How does a nanobody fit a surface that is part charged, part oily and part polar? This site on the bacterial RQC P-site tRNA stabilizing factor presents a positively charged loop, a largely nonpolar helix face, and another loop rich in hydrogen-bonding groups.

Target: MRLDKFLKVSRLIKRRTVANTVSEMGRVLVNGNPAKPAKQLKIGDVIEIEYSNRVEKVEVIVIPTGNVSVQEASNLYKVL

Starting nanobody: QVQLVESGGGSVQAGGSLRLSCAASGRTFGDYSMAWFRQAPGKERENVAVIIVFIGIAYYAESVKGRFTISRDNAKNTVYLQMNSLKPEDTAVYYCAATKDPTDPDPEPSEVDYWGQGTQVTVSS

This is the structural model for those sequences.
């Protein structure tokens, strides 16, 4: 699954277009390296989102194959 | 806590301009989406413009595109709304808003974490 799609379906970033922009700006790291929106994720990958004053760090737990409800979105990752 | 203080409201004739300011107190300005909402008499509060502060990208309601510009001054923790080509239908109380989701380009009123007290804008024919 693409990084920008995962960020949206996990609701780490509510809109896919915003997820794409934030990643293109180098604000998203996968396993310590800046990642493009098209980066293919796998289970166990570590994502870091660099805001102005904090970093959100998560581990990918599930790569979904179907629809994800708002209630289930946080189950796709573990906060580190 | 965050406090939001609006200024710059007033009365103008149609075709005129106003600039609203929203000063944010607190250390987390860059960790919010900042927005302007408005509420006309008898209507629900509606989103007008949003800025995603940490990347500086703005989003607008269709009814104000090309006329309104949202901007930020990070050094002053301040967001602005430049309102040009004002119409009588722009008459409303304008509210500054902040949400803790720093990436939300279109927050619903129920998703807003902090509201300003509002500033009246009146546009006469």

All structures and verdicts on binding here come from calculation, not from experiment. Numbering runs sequentially along each chain, without an antibody scheme. Every substitution is made in the binder and judged against the baseline, the best design so far.

What does I to V at position 57 do? This CDR2 isoleucine only grazes T21 on the target's helix.

Prediction: The modelled interface improves, and V57 enters the baseline. Valine lightly touches both target T21 and M25, while binder T28 gains a hydrogen bond to target N53. The smaller side chain may sit more easily against the helix.

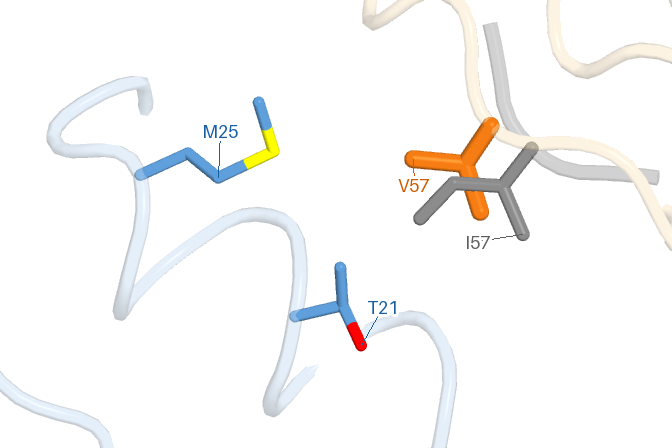
I to V at position 57, with the old side chain gray, the new one orange, and target T21 and M25 blue. Each close-up shows one of several predicted models, with close polar atoms joined by dashes; the description keeps to bonds found in a majority of the models.

What follows from P to D at position 105, where the CDR3 proline rests against target R15 and V18?

Prediction: The interface is rated essentially unchanged, so proline stays. Aspartate keeps only the V18 contact. Binder D31 gains a hydrogen bond to the target's N53 backbone, but binder D104 stops packing against target K14 and binder D106 loses its salt bridge to R15. Gains and losses may cancel.

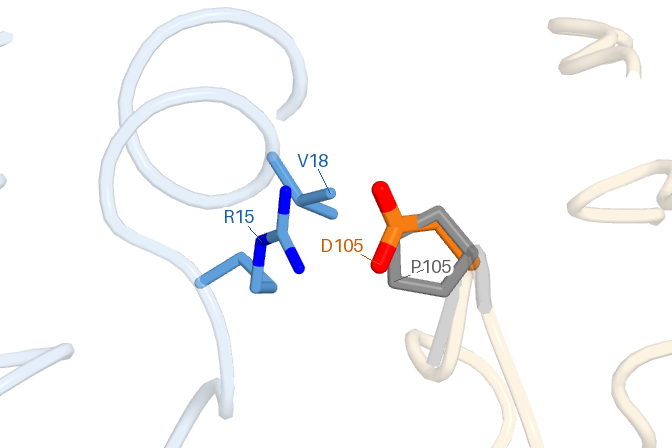
P to D at position 105, beside target R15 and V18.

How does V to M at position 57 fare, given valine's light contact with target T21 and M25?

Prediction: The calculation disfavors it. Methionine presses against T21 but loses M25. With valine also ahead of isoleucine, this spot seems to suit a compact side chain.

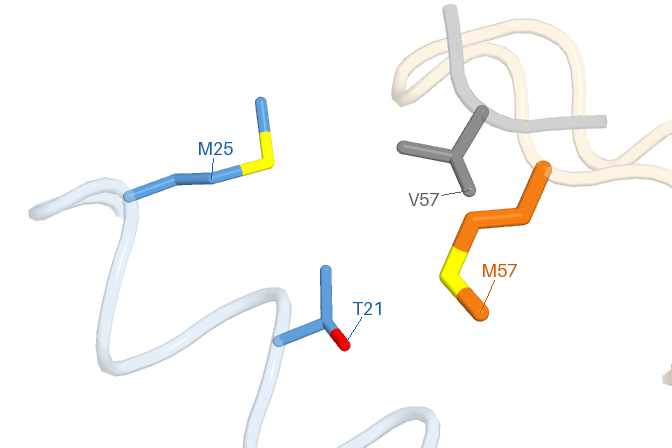
V to M at position 57, beside target T21 and M25.

What about Y to S at position 59, where the CDR2 tyrosine brushes target V18 and T21?

Prediction: The modelled interface deteriorates. Serine makes no lasting target contact, and binder T28 loses its bond to target N53, although binder I52 and I55 gain packing on the helix. The ring may provide useful cover at the interface's edge.

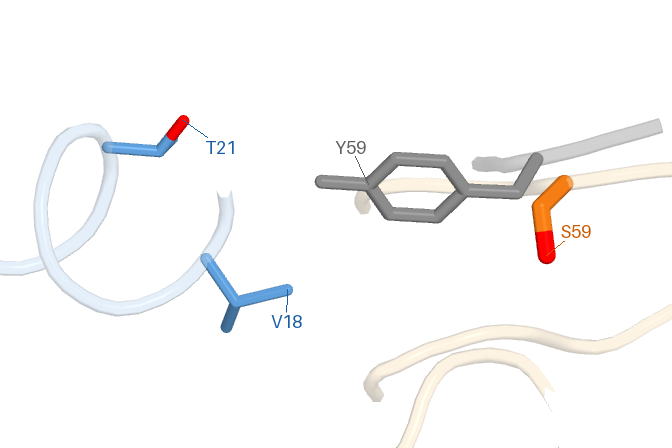
Y to S at position 59, near target V18 and T21.

What if one round combines P to T at position 102, T to A at position 103 and D to N at position 104? These CDR3 residues lie against target Y51, I13 and K14 respectively, the aspartate forming a salt bridge.

Prediction: The set is disfavored. A103 retains I13, but T102 only skims target Y51 and R54, and N104 loses the salt bridge. New hydrogen bonds from binder D101 to target S52 and R54 apparently cannot repay the lost charge and packing, though no single substitution can be blamed.

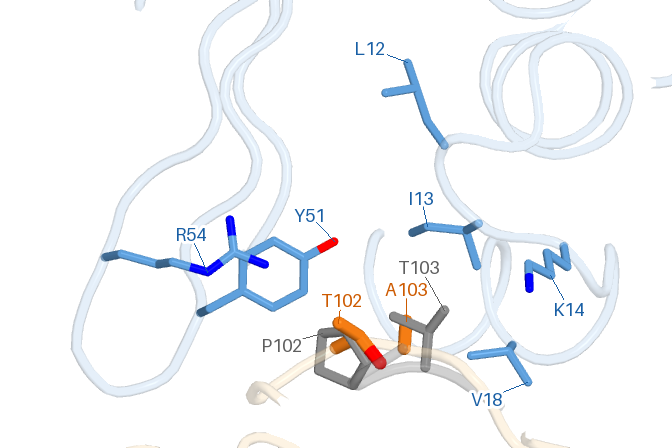
T to A at position 103 and P to T at position 102, near target I13, K14, Y51 and R54.

How do D to Y at position 31, V to F at position 57 and T to N at position 103 work together? Beforehand, D31 grazes target N53, V57 grazes target T21 and M25, and T103 sits against target I13.

Prediction: The modelled interface deteriorates sharply, and the binder cannot be placed reliably. Crowding by two new rings is plausible, but there are no trustworthy contacts to show it.

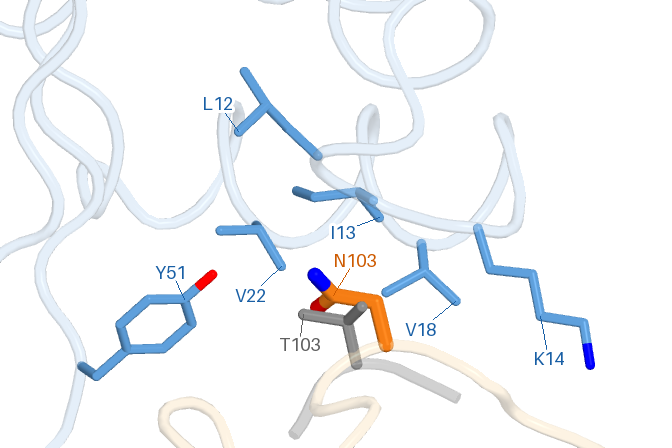
T to N at position 103, laid onto the earlier design's pose near target L12, I13 and K14.

What happens with D to L at position 106, whose aspartate forms a salt bridge with target R15?

Prediction: Leucine is disfavored by the calculation. It hardly reaches R15 and cannot pair with its charge. That loss may matter in this baseline, even though binder D101 picks up a salt bridge to target K14.

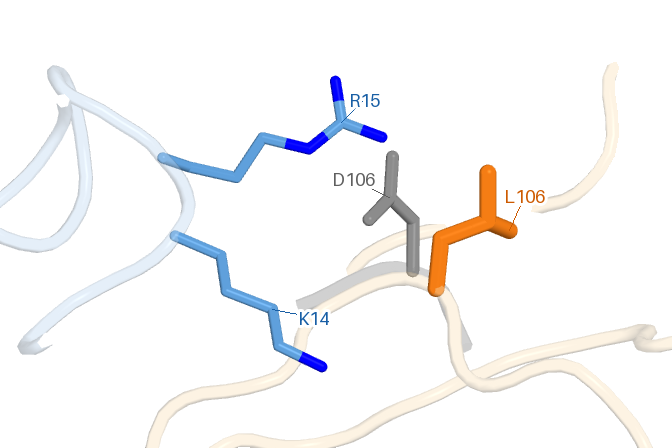
D to L at position 106, beside target K14 and R15.

What comes of G to D at position 30, D to N at position 101 and P to D at position 105? The glycine skims target S52 and N53, the aspartate skims target K14, and the proline lies against target R15 and V18.

Prediction: The calculation favors the trio, which joins the baseline. D105 keeps both packing contacts and takes over the R15 salt bridge from binder D106. D30 still touches lightly and N101 has no steady partner, but binder D31 now packs against target S52 and hydrogen-bonds to it. Since D105 alone made no difference, the gain probably needs at least one companion substitution.

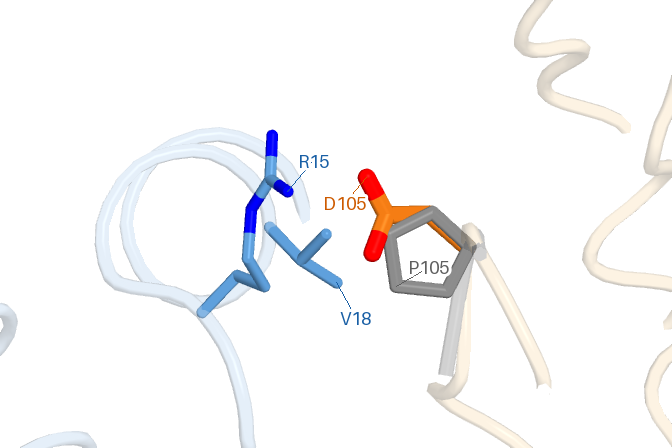
P to D at position 105, with target R15 and V18.

How does the design take F to W at position 54, Y to F at position 59 and D to E at position 106? F54 nestles among target V22, R27 and Y51, with a backbone hydrogen bond to R27. Y59 meets target V18, and D106 has a backbone hydrogen bond to target K14.

Prediction: This round is strongly disfavored, and no dependable binding arrangement emerges. Tryptophan may be too large for the space phenylalanine fills, but its effect is not isolated.

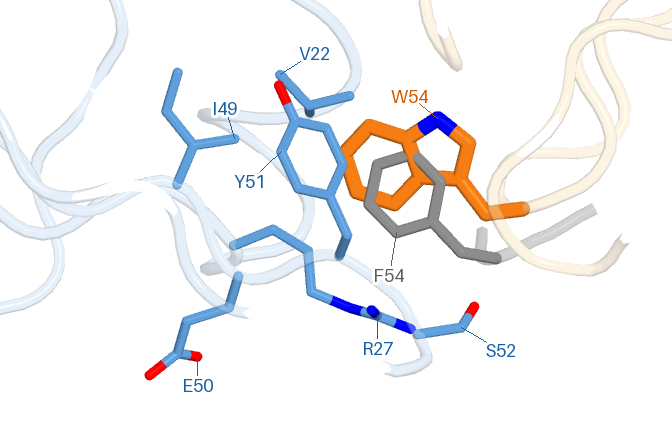
F to W at position 54, among target V22, R27, Y51 and S52.

What about T to N at position 28 with D to H at position 106? The threonine now has no steady partner, while the aspartate has its backbone hydrogen bond to target K14.

Prediction: The modelled interface improves, and both are carried forward. N28 hydrogen-bonds to target N53, H106 only brushes K14, and binder Y59 stops packing against target V18. The new bond may explain the gain, and the charge at 106 may be dispensable now that binder D105 pairs with target R15.

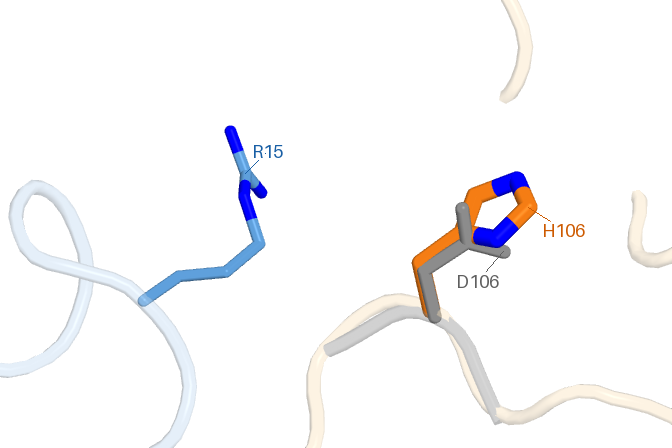
D to H at position 106, near target R15.

What results from D to G at position 30, V to T at position 57 and E to R at position 108? D30 grazes target S52 and N53, V57 now sits snugly against target T21 and M25, and E108 has no lasting contact.

Prediction: A large deterioration follows in the model. G30 makes a backbone hydrogen bond to S52, but binder D31 loses its packing there. T57 keeps only a faint touch on T21, and R108 finds no partner. A hydroxyl may suit the helix poorly, and added positive charge may be unwelcome near this basic site.

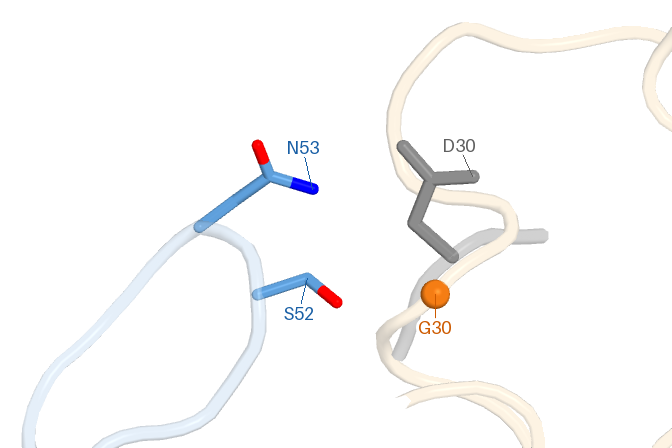
D to G at position 30, beside target S52 and N53.

What is the effect of D to Q at position 105 plus E to Q at position 111? D105 lies against target R15 and V18 and forms a salt bridge with R15, while E111 forms one with target K14.

Prediction: The calculation heavily disfavors the pair and cannot settle on a placement. Neutral glutamine cannot form either salt bridge, which suggests that charge pairing helps anchor CDR3.

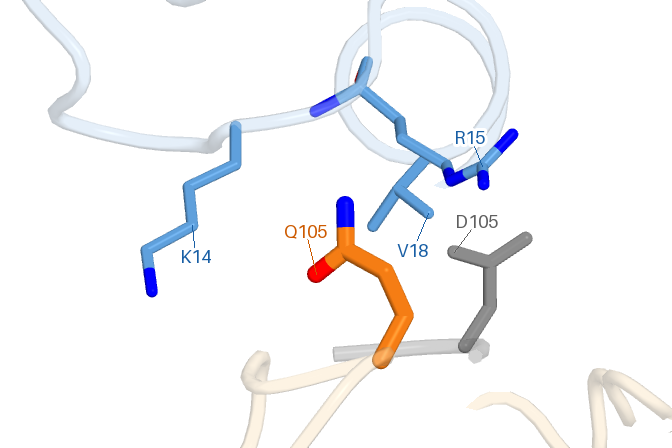
D to Q at position 105, near target K14, R15 and V18.

How does D to L at position 31 turn out? This CDR1 aspartate packs against target Y51 and S52, hydrogen-bonding to the S52 side chain and the backbone of target S52 and N53.

Prediction: The modelled interface deteriorates greatly. Leucine rests against target R54 instead. Its side chain cannot make hydrogen bonds, so the lost network is the likely cause.

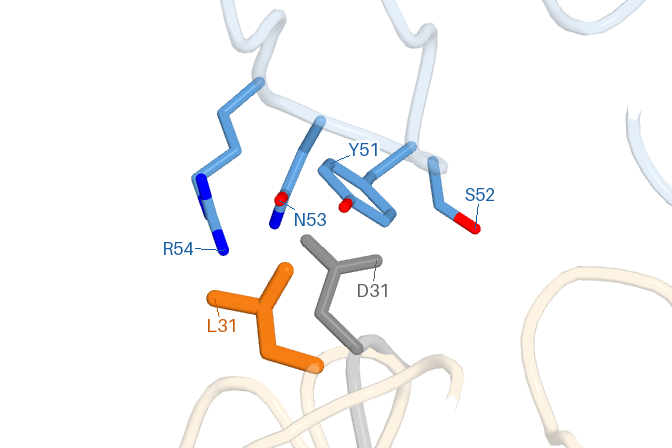
D to L at position 31, with target Y51, S52, N53 and R54.

What does D to G at position 30 do alone, given the aspartate's faint contact with target S52 and N53?

Prediction: It is disfavored, though less than in the triple substitution, implying that the changes at 57 or 108 added harm there. Glycine again makes a backbone hydrogen bond to S52, while binder D104 loses packing against target K14. Extra loop flexibility is one possible cost.

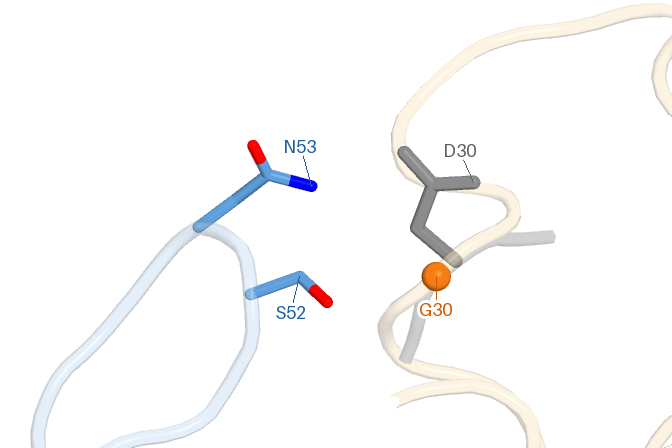
D to G at position 30, with target S52 and N53.

What happens with F to L at position 54, where the ring contacts target V22, R27 and Y51 and a backbone hydrogen bond reaches R27?

Prediction: Leucine is strongly disfavored. It still meets R27 and Y51 but loses V22 and the hydrogen bond, despite added packing by binder I55 and Y59. It seems too small to span the gap between helix and loop.

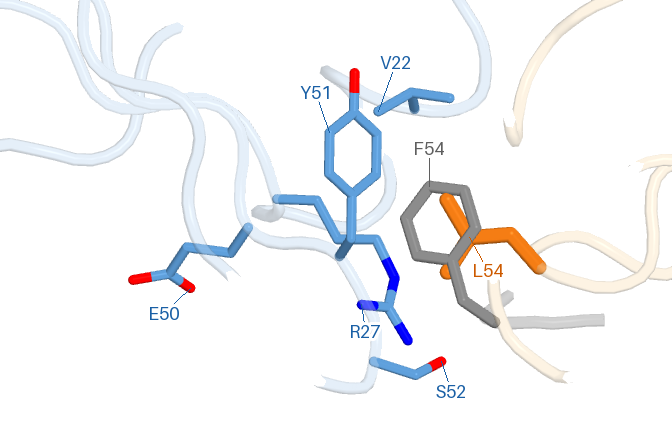
F to L at position 54, among target V22, R27, Y51 and S52.

How does D to E at position 30 compare, lengthening the acid that skims target S52 and N53?

Prediction: The modelled interface deteriorates markedly. Yet glutamate packs against S52 and hydrogen-bonds to it, and binder D31 gains contacts with N53. The contacts do not explain this result.

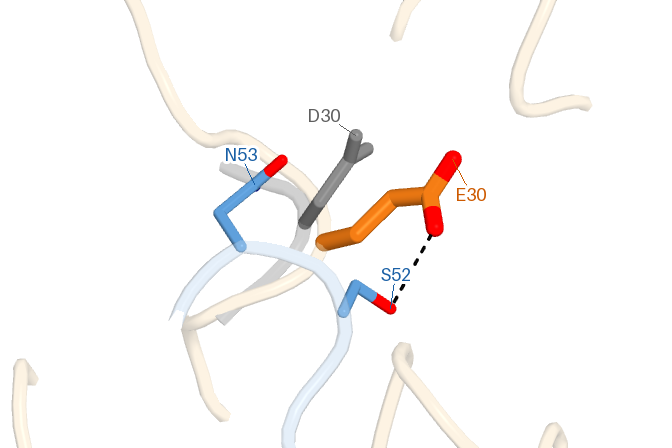
D to E at position 30, beside target S52 and N53.

The best design overall is strongly favored over the start and has a confidently predicted interface. Its new residues are N28, D30, V57, N101, D105 and H106.

Final nanobody: QVQLVESGGGSVQAGGSLRLSCAASGRNFDDYSMAWFRQAPGKERENVAVIIVFIGVAYYAESVKGRFTISRDNAKNTVYLQMNSLKPEDTAVYYCAATKNPTDDHPEPSEVDYWGQGTQVTVSS

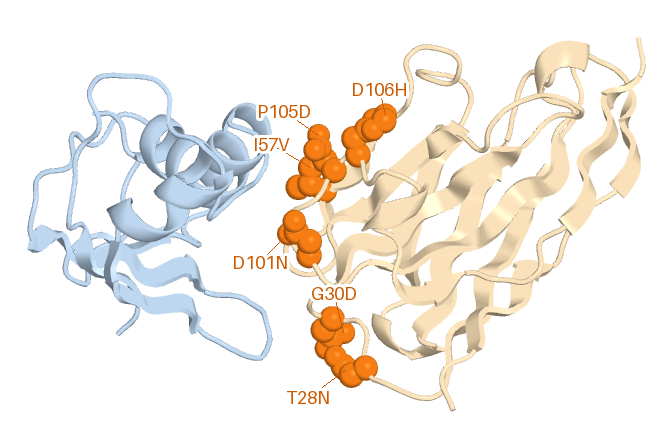
The whole final complex, with the target pale blue, the binder pale orange and the side chains that differ from the start as orange spheres.

What does this target want from a binder? Along its helix, the predictions favor closely sized nonpolar CDR2 side chains: phenylalanine at 54 spanning target V22, R27 and Y51, valine at 57, and isoleucines at 52 and 55 alongside. At its basic loop, they favor CDR3 acids, with D104 and E111 pairing with target K14 and D105 with target R15, while binder P102 and T103 supply packing. At the target's S52 and N53, they favor short polar CDR1 side chains, notably the hydrogen-bonding D31, accompanied by D30 and N28.

The calculations argue against leucine at 31 or 54, methionine at 57, serine at 59, glycine or glutamate at 30, and stripping the basic loop of its acidic partners. More contacts alone do not guarantee better predicted binding.